The target is an antibiotic biosynthesis monooxygenase from Ktedonobacteria.

Target sequence: MMQRNDNEVTEDKVTLPPVVLINVFEVPIEKGSAFVEWWKQSSEALKKEAGFIDAKLHRSLQPGARFQFINIAHWETAESLELARTKNQEVLQSLTPGRGTPALYEITAQY

Starting nanobody, numbered sequentially along the chain: QVQLQESGGGLVQAGGSLRLSCAASGNNFRLFGYGWYRQAPGKEREFVAAIYARGITKYADSVKGRFTISRDNAKNTVYLQMNSLKPEDTAVYYCASILLGYWGQGTQVTVSS

Co-folded model of the target and the binder:
């Protein structure tokens, strides 16, 4: 775990770019509410971690969508996300009502 | 797609040293963390060491003080210096990305008493 007070911390001379975590979820239609509550509880741990920017859970507006929910989260660096997930591994592995497929992205264009 | 290739394993006597290398293909190596894991016959794969993009390291208690993980971003390579080796360090050692799910094929380390 990285510490910035009385521990030895190697200062990074290279600026690391931000990343976007997109996790698409297959969730049985009857478990949608339980999935949202699971997401809220999991996010309480992650939102406290260094480098967390935000996370938004999106529900599909289309009936019968394969990916009923999509989480989009922004982190200051891939390293911050890596450290946060490692620190909170047990909470993130708690029983989920759905199946996630996560991937990492960079913002390559925006308006 | 990232490919990870380990090298440097072999047979060594207890108390000896080995240096493992893990070469990563592709761009963006400098942005991500990597780790070493090991699996002895009949046992679960276990964490050994990790190094993050900014050089922060973490170690399993069983190897602290004996193993040193490092990285060279110019060569896209992660290293594991293993000193004071013990027979219980015998395993196949795997290099892996911490977050991206890429794994090498492994390199055998055998420590004889």

All structures and binding effects here are computed rather than measured, and they may be mistaken.

## Candidate 1: Tyr52Phe, Ile56Thr and Ile98Leu

Q: The starting nanobody, our first baseline, has no reliable pose, so its contacts are unknown. What happens with Tyr52Phe and Ile56Thr in its CDR2 loop, plus Ile98Leu in CDR3?

A: Predicted affinity falls, and the baseline stays. The model still cannot place the binder, so contacts offer no explanation, and no single mutation can be blamed.

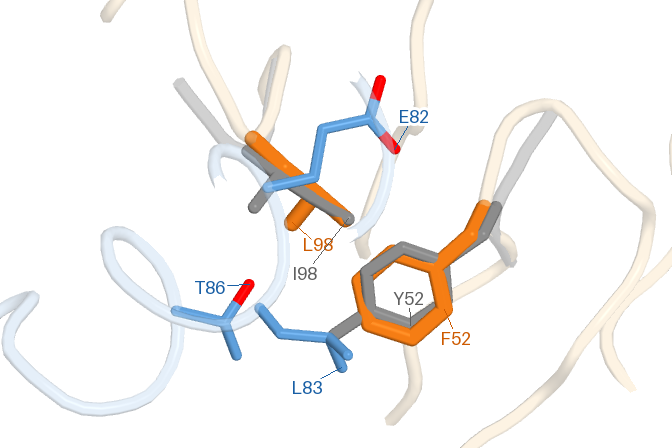
Tyr52Phe and Ile98Leu near target Glu82, Leu83 and Thr86, with the old binder overlaid on the new pose (old side chains gray, new ones orange, target residues blue). The close-ups each come from a single predicted structure, whose polar contacts are dashed; the text follows the consensus of the predictions, so the two can differ.

## Candidate 2: Leu31Ile

Q: Binder Leu31, in CDR1, likewise has no known contacts. What does Leu31Ile do?

A: Predicted affinity rises sharply, and this becomes the baseline. A credible pose emerges, with Ile31 resting against Pro17 in a target loop. Isoleucine is the same size as leucine but branches closer to the backbone, which may fit the proline ring better or steady CDR1.

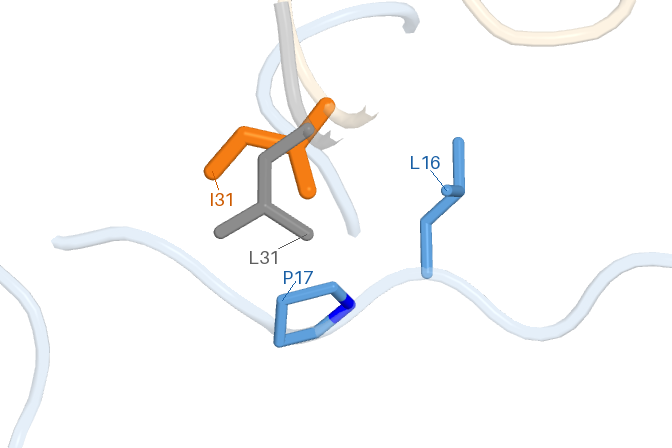
Leu31Ile beside target Leu16 and Pro17.

## Candidate 3: Tyr52Phe

Q: Binder Tyr52 lies against Glu79, Glu82 and Leu83 on a target helix. How does Tyr52Phe fare alone?

A: Predicted affinity holds steady, so the baseline keeps tyrosine. Phe52 touches the same residues, suggesting that the hydroxyl is dispensable. Nearby, binder Ala53 gains contact with target Glu79, while binder Arg54 loses a hydrogen bond to the backbone of target Val14.

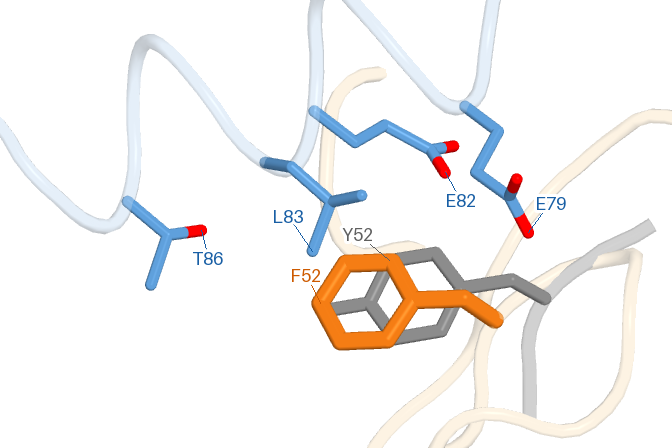
Tyr52Phe with target Glu79, Glu82, Leu83 and Thr86.

## Candidate 4: Leu99Phe

Q: In CDR3, binder Leu99 touches target Leu81, Glu82, Arg85 and Leu104. What comes of Leu99Phe?

A: There is little change in predicted affinity, and the mutation is set aside. The ring keeps Leu81, Arg85 and Leu104, gives up Glu82, and reaches Leu21 and Pro102 on the target's strands. This largely hydrophobic patch seems to accept either side chain.

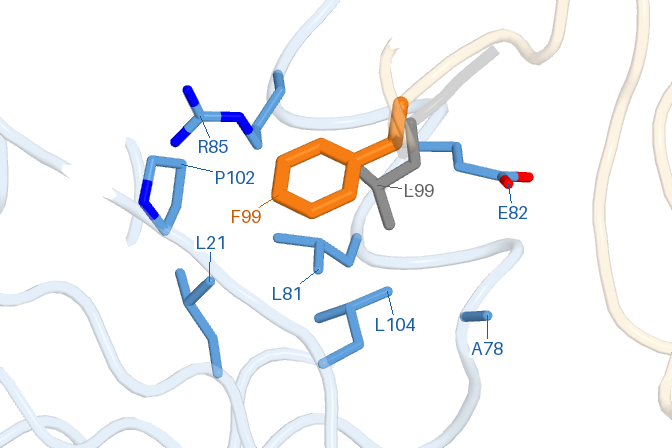
Leu99Phe among target Leu21, Leu81, Glu82, Arg85, Pro102 and Leu104.

## Candidate 5: Phe32Trp

Q: Binder Phe32, in CDR1, sits against target Ala78 and Leu104. What is the effect of Phe32Trp?

A: Predicted affinity falls steeply, so Phe32 stays. The variant has no dependable pose. Tryptophan's double ring is probably too bulky for the space between the target's helix and strand.

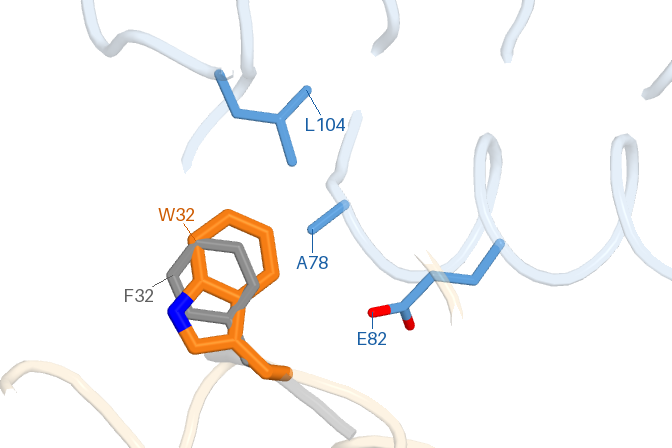
Phe32Trp with target Ala78, Glu82 and Leu104.

## Candidate 6: Arg54Tyr

Q: Binder Arg54, in CDR2, touches target Val14, Leu16 and Glu79. It hydrogen-bonds to the Val14 backbone and meets Glu79 with both a salt bridge and a backbone hydrogen bond. What about Arg54Tyr?

A: The result is a large fall in predicted affinity, and arginine is kept. The pose becomes uncertain. A stiff, neutral ring cannot form the salt bridge and probably cannot follow arginine's flexible path along the target loop.

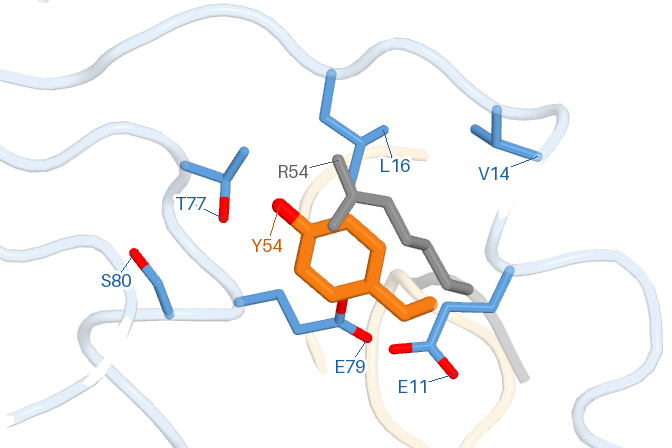
Arg54Tyr overlaid on the baseline pose, near target Glu11, Val14, Leu16 and Glu79.

## Candidate 7: Tyr52Phe, Gly55Arg and Leu99Phe

Q: Binder Tyr52 touches target Glu79, Glu82 and Leu83, and binder Leu99 touches Leu81, Glu82, Arg85 and Leu104. Gly55, in CDR2, has no stable contact. How do Tyr52Phe, Gly55Arg and Leu99Phe do together?

A: Predicted affinity rises, and all three enter the baseline. Phe52 keeps its partners, and Phe99 again trades Glu82 for Leu21 and Pro102. Arg55 touches target Val9 and forms a salt bridge with Glu11. Since each phenylalanine is neutral alone, the new charge pair is a plausible contributor, but Gly55Arg is not isolated and the gain belongs to the combination.

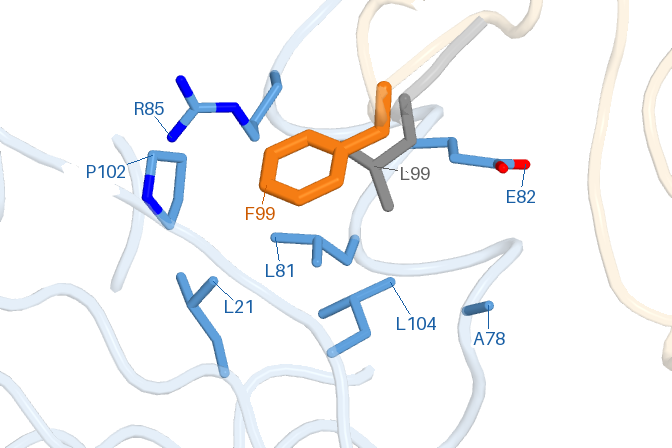
Leu99Phe with target Leu21, Leu81, Glu82, Arg85, Pro102 and Leu104.

## Candidate 8: Tyr59Asn

Q: Binder Tyr59, at the end of CDR2, makes no lasting contact with the target. Does Tyr59Asn matter?

A: Predicted affinity is essentially unchanged, as is the baseline. Asn59 finds no steady partner either, so this side chain appears to lie outside the interface.

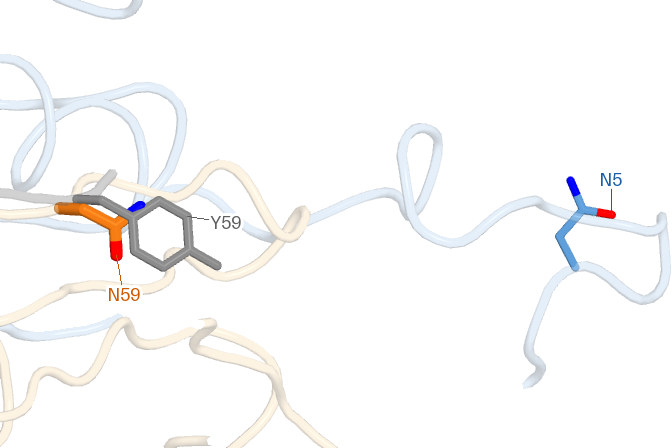
Tyr59Asn, shown with target Asn5.

## Candidate 9: Ile31Trp

Q: Binder Ile31 rests on target Pro17. What does Ile31Trp bring?

A: Predicted affinity falls heavily, and isoleucine remains. Trp31 still touches Pro17, so the contacts do not explain the loss. Aromatic rings often stack well on proline, but with leucine also faring poorly here, this spot may need isoleucine's particular compact shape.

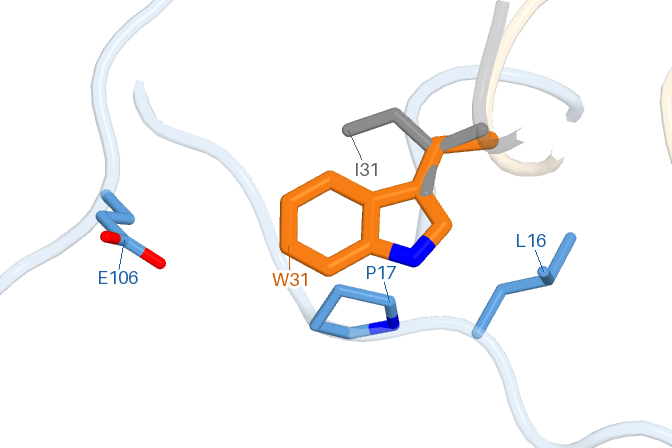
Ile31Trp near target Leu16, Pro17 and Glu106.

## Candidate 10: Ile98Lys

Q: Binder Ile98, in CDR3, leans on target Glu82. How does Ile98Lys play out?

A: Down goes predicted affinity, by a wide margin, and Ile98 stays. No trustworthy pose remains. Lysine might look like a natural partner for glutamate, but isoleucine probably supplies nonpolar packing that a flexible, charged chain cannot replace.

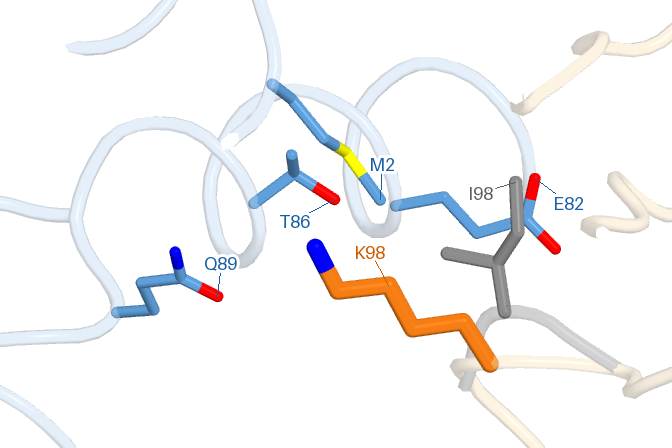
Ile98Lys overlaid on the baseline pose, with target Glu82, Thr86 and Gln89.

## Candidate 11: Gly33Lys

Q: Binder Gly33, in CDR1, hydrogen-bonds to target Glu82 through its backbone. What follows from Gly33Lys?

A: The mutation brings a steep fall in predicted affinity and is dropped. The model can no longer place the binder reliably. The backbone bond requires a close approach, which a side chain may obstruct whatever its charge.

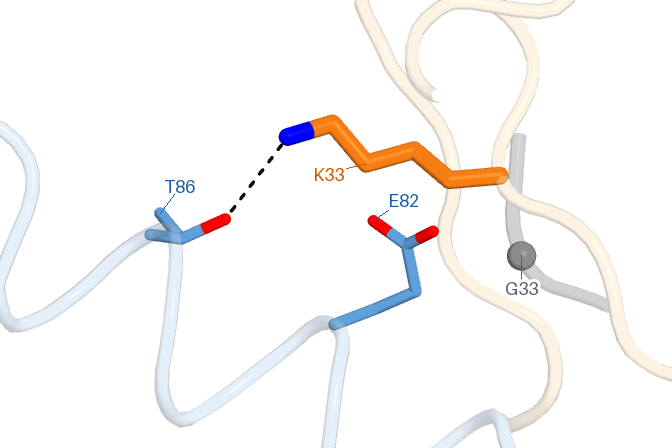
Gly33Lys with target Glu82 and Thr86.

## Candidate 12: Gly33Ser

Q: Given that same backbone bond from binder Gly33 to target Glu82, what does the smaller change Gly33Ser do?

A: Predicted affinity again falls sharply, with no settled pose, and glycine stays. Since a short side chain fails as a long one does, the position likely needs glycine's lack of bulk or its backbone freedom.

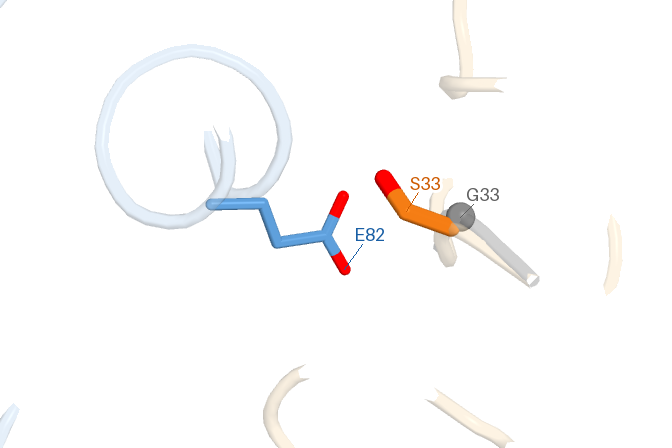
Gly33Ser overlaid on the baseline pose, beside target Glu82.

## Candidate 13: Arg54Gly

Q: In the current baseline, binder Arg54 touches target Leu16 and Glu79, with a backbone hydrogen bond to the latter. What happens with Arg54Gly?

A: Predicted affinity falls a long way, so arginine is retained. Gly54 keeps the backbone bond but loses the packing, and the pose shifts. Binder Ala53 loses its own backbone bond to Glu79 and binder Leu100 leaves target Leu104, although Phe99 picks up target Glu82 and Ala103. Taken with the tyrosine result, this suggests that arginine's long, positive side chain helps seat CDR2.

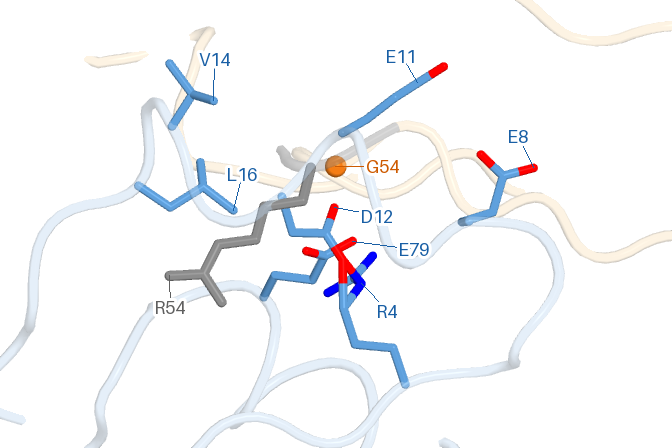
Arg54Gly with target Glu11, Asp12, Val14, Leu16 and Glu79.

## Candidate 14: Phe52Leu

Q: Binder Phe52 covers target Glu79, Glu82 and Leu83. What is the result of Phe52Leu?

A: A large fall in predicted affinity leaves Phe52 in place. The variant lacks a convincing pose. Tyrosine and phenylalanine perform alike here, so the helix seems to call for a broad, flat ring, beyond simple hydrophobicity.

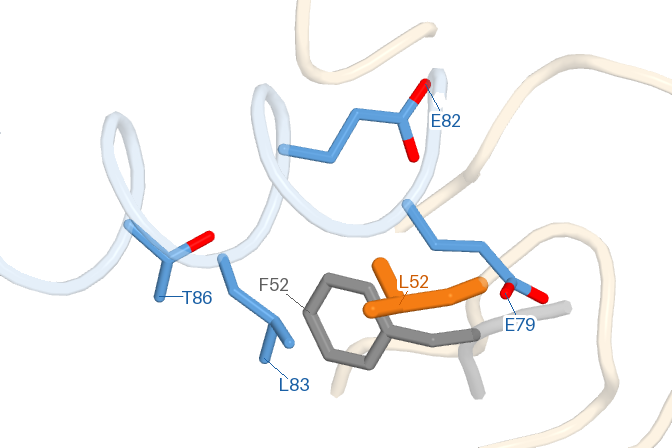
Phe52Leu with target Glu79, Glu82, Leu83 and Thr86.

## Candidate 15: Ile31Thr, Phe52Met and Ala53Pro

Q: Binder Ile31 touches target Pro17, and Phe52 touches Glu79, Glu82 and Leu83. Binder Ala53, in CDR2, contacts Leu16 and hydrogen-bonds to Glu79 through its backbone. What do Ile31Thr, Phe52Met and Ala53Pro do together?

A: Predicted affinity falls drastically, and none is kept. The pose is no longer reliable. Threonine adds polarity, methionine removes the ring, and proline lacks the backbone NH that could bond to Glu79. Any of these could be responsible.

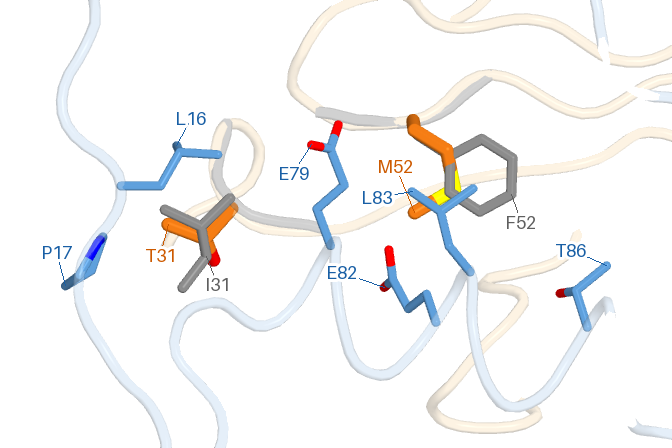
Phe52Met and Ile31Thr overlaid on the baseline pose, with target Leu16, Pro17, Glu79, Glu82 and Leu83.

## Candidate 16: Tyr59Glu

Q: Binder Tyr59 has no steady partner on the target. How does the negative charge of Tyr59Glu sit there?

A: Predicted affinity stays about level, and the baseline stands. Glu59 makes no stable contact, though neighboring Lys58 now touches target Thr86. As with asparagine, the position seems indifferent to the swap.

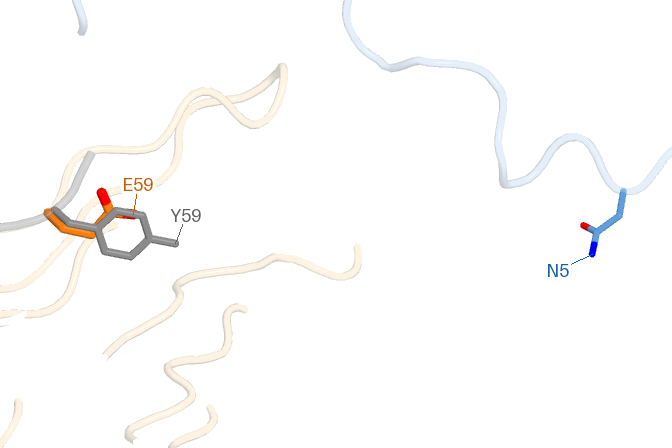
Tyr59Glu, shown with target Asn5.

## Candidate 17: Thr57Val

Q: Binder Thr57, in CDR2, has no consistent target contact. What does Thr57Val, a methyl in place of a hydroxyl, do?

A: Predicted affinity rises, and the mutation joins the baseline. Val57 makes no steady contact either, but the pose shifts. Binder framework residue Tyr37 now touches target Gln93 and Leu95 and hydrogen-bonds to the Leu92 backbone, while binder Leu100 leaves target Leu104. The effect is presumably indirect, perhaps through the way valine supports CDR2.

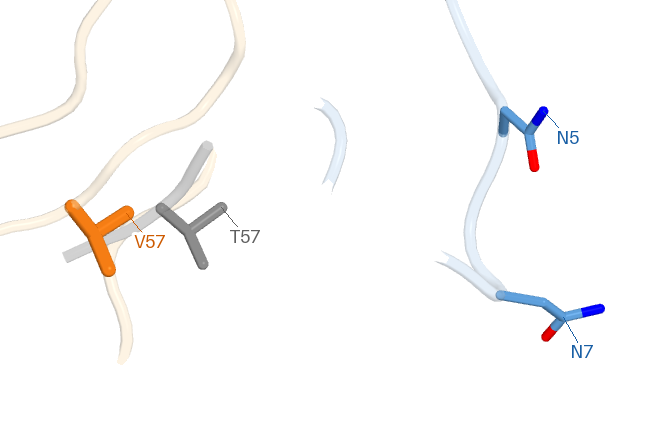
Thr57Val, shown with target Asn5 and Asn7.

## The resulting design

Candidate 17 is the best overall, carrying Leu31Ile, Tyr52Phe, Gly55Arg, Thr57Val and Leu99Phe. Its predicted affinity is far above that of the start, and its interface is modelled with confidence.

Final sequence: QVQLQESGGGLVQAGGSLRLSCAASGNNFRIFGYGWYRQAPGKEREFVAAIFARRIVKYADSVKGRFTISRDNAKNTVYLQMNSLKPEDTAVYYCASIFLGYWGQGTQVTVSS

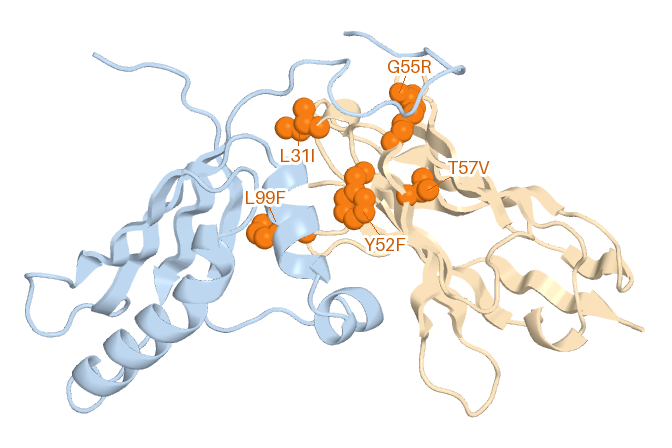
The whole final complex, with the target pale blue, the binder pale orange and side chains that differ from the start as orange spheres.

## What this target wants

The predictions favor a close fit along the target helix from Ala78 to Thr86. On the binder, that means an aromatic ring at 52, phenylalanine at 32, glycine at 33 for the backbone bond to target Glu82, and nonpolar isoleucine at 98. Binder Ala53 and Arg54 grip target Glu79 with backbone hydrogen bonds, and the arginine adds a salt bridge while reaching target Asp12 and Leu16.

Beside the helix, the predictions favor isoleucine at binder 31 against target Pro17, and either leucine or phenylalanine at 99 in the patch around target Leu81 and Leu104. Valine at 57 appears to help indirectly. Arg55 arrives in a favorable combination, but its salt bridge is absent from the final model, and position 59 tolerates both substitutions tried.

Other contacts are modelled but not tested individually. Binder Ile56 touches target Leu83, Lys58 hydrogen-bonds to target Thr86, and framework residues Tyr37, Phe47 and Trp103 cover target Leu92, Gln93 and Leu95.

The predictions argue against tryptophan at binder 31 or 32, adding a side chain at 33, losing the ring at 52 and replacing Arg54. They also disfavor lysine at 33 or 98, even with a target glutamate close by.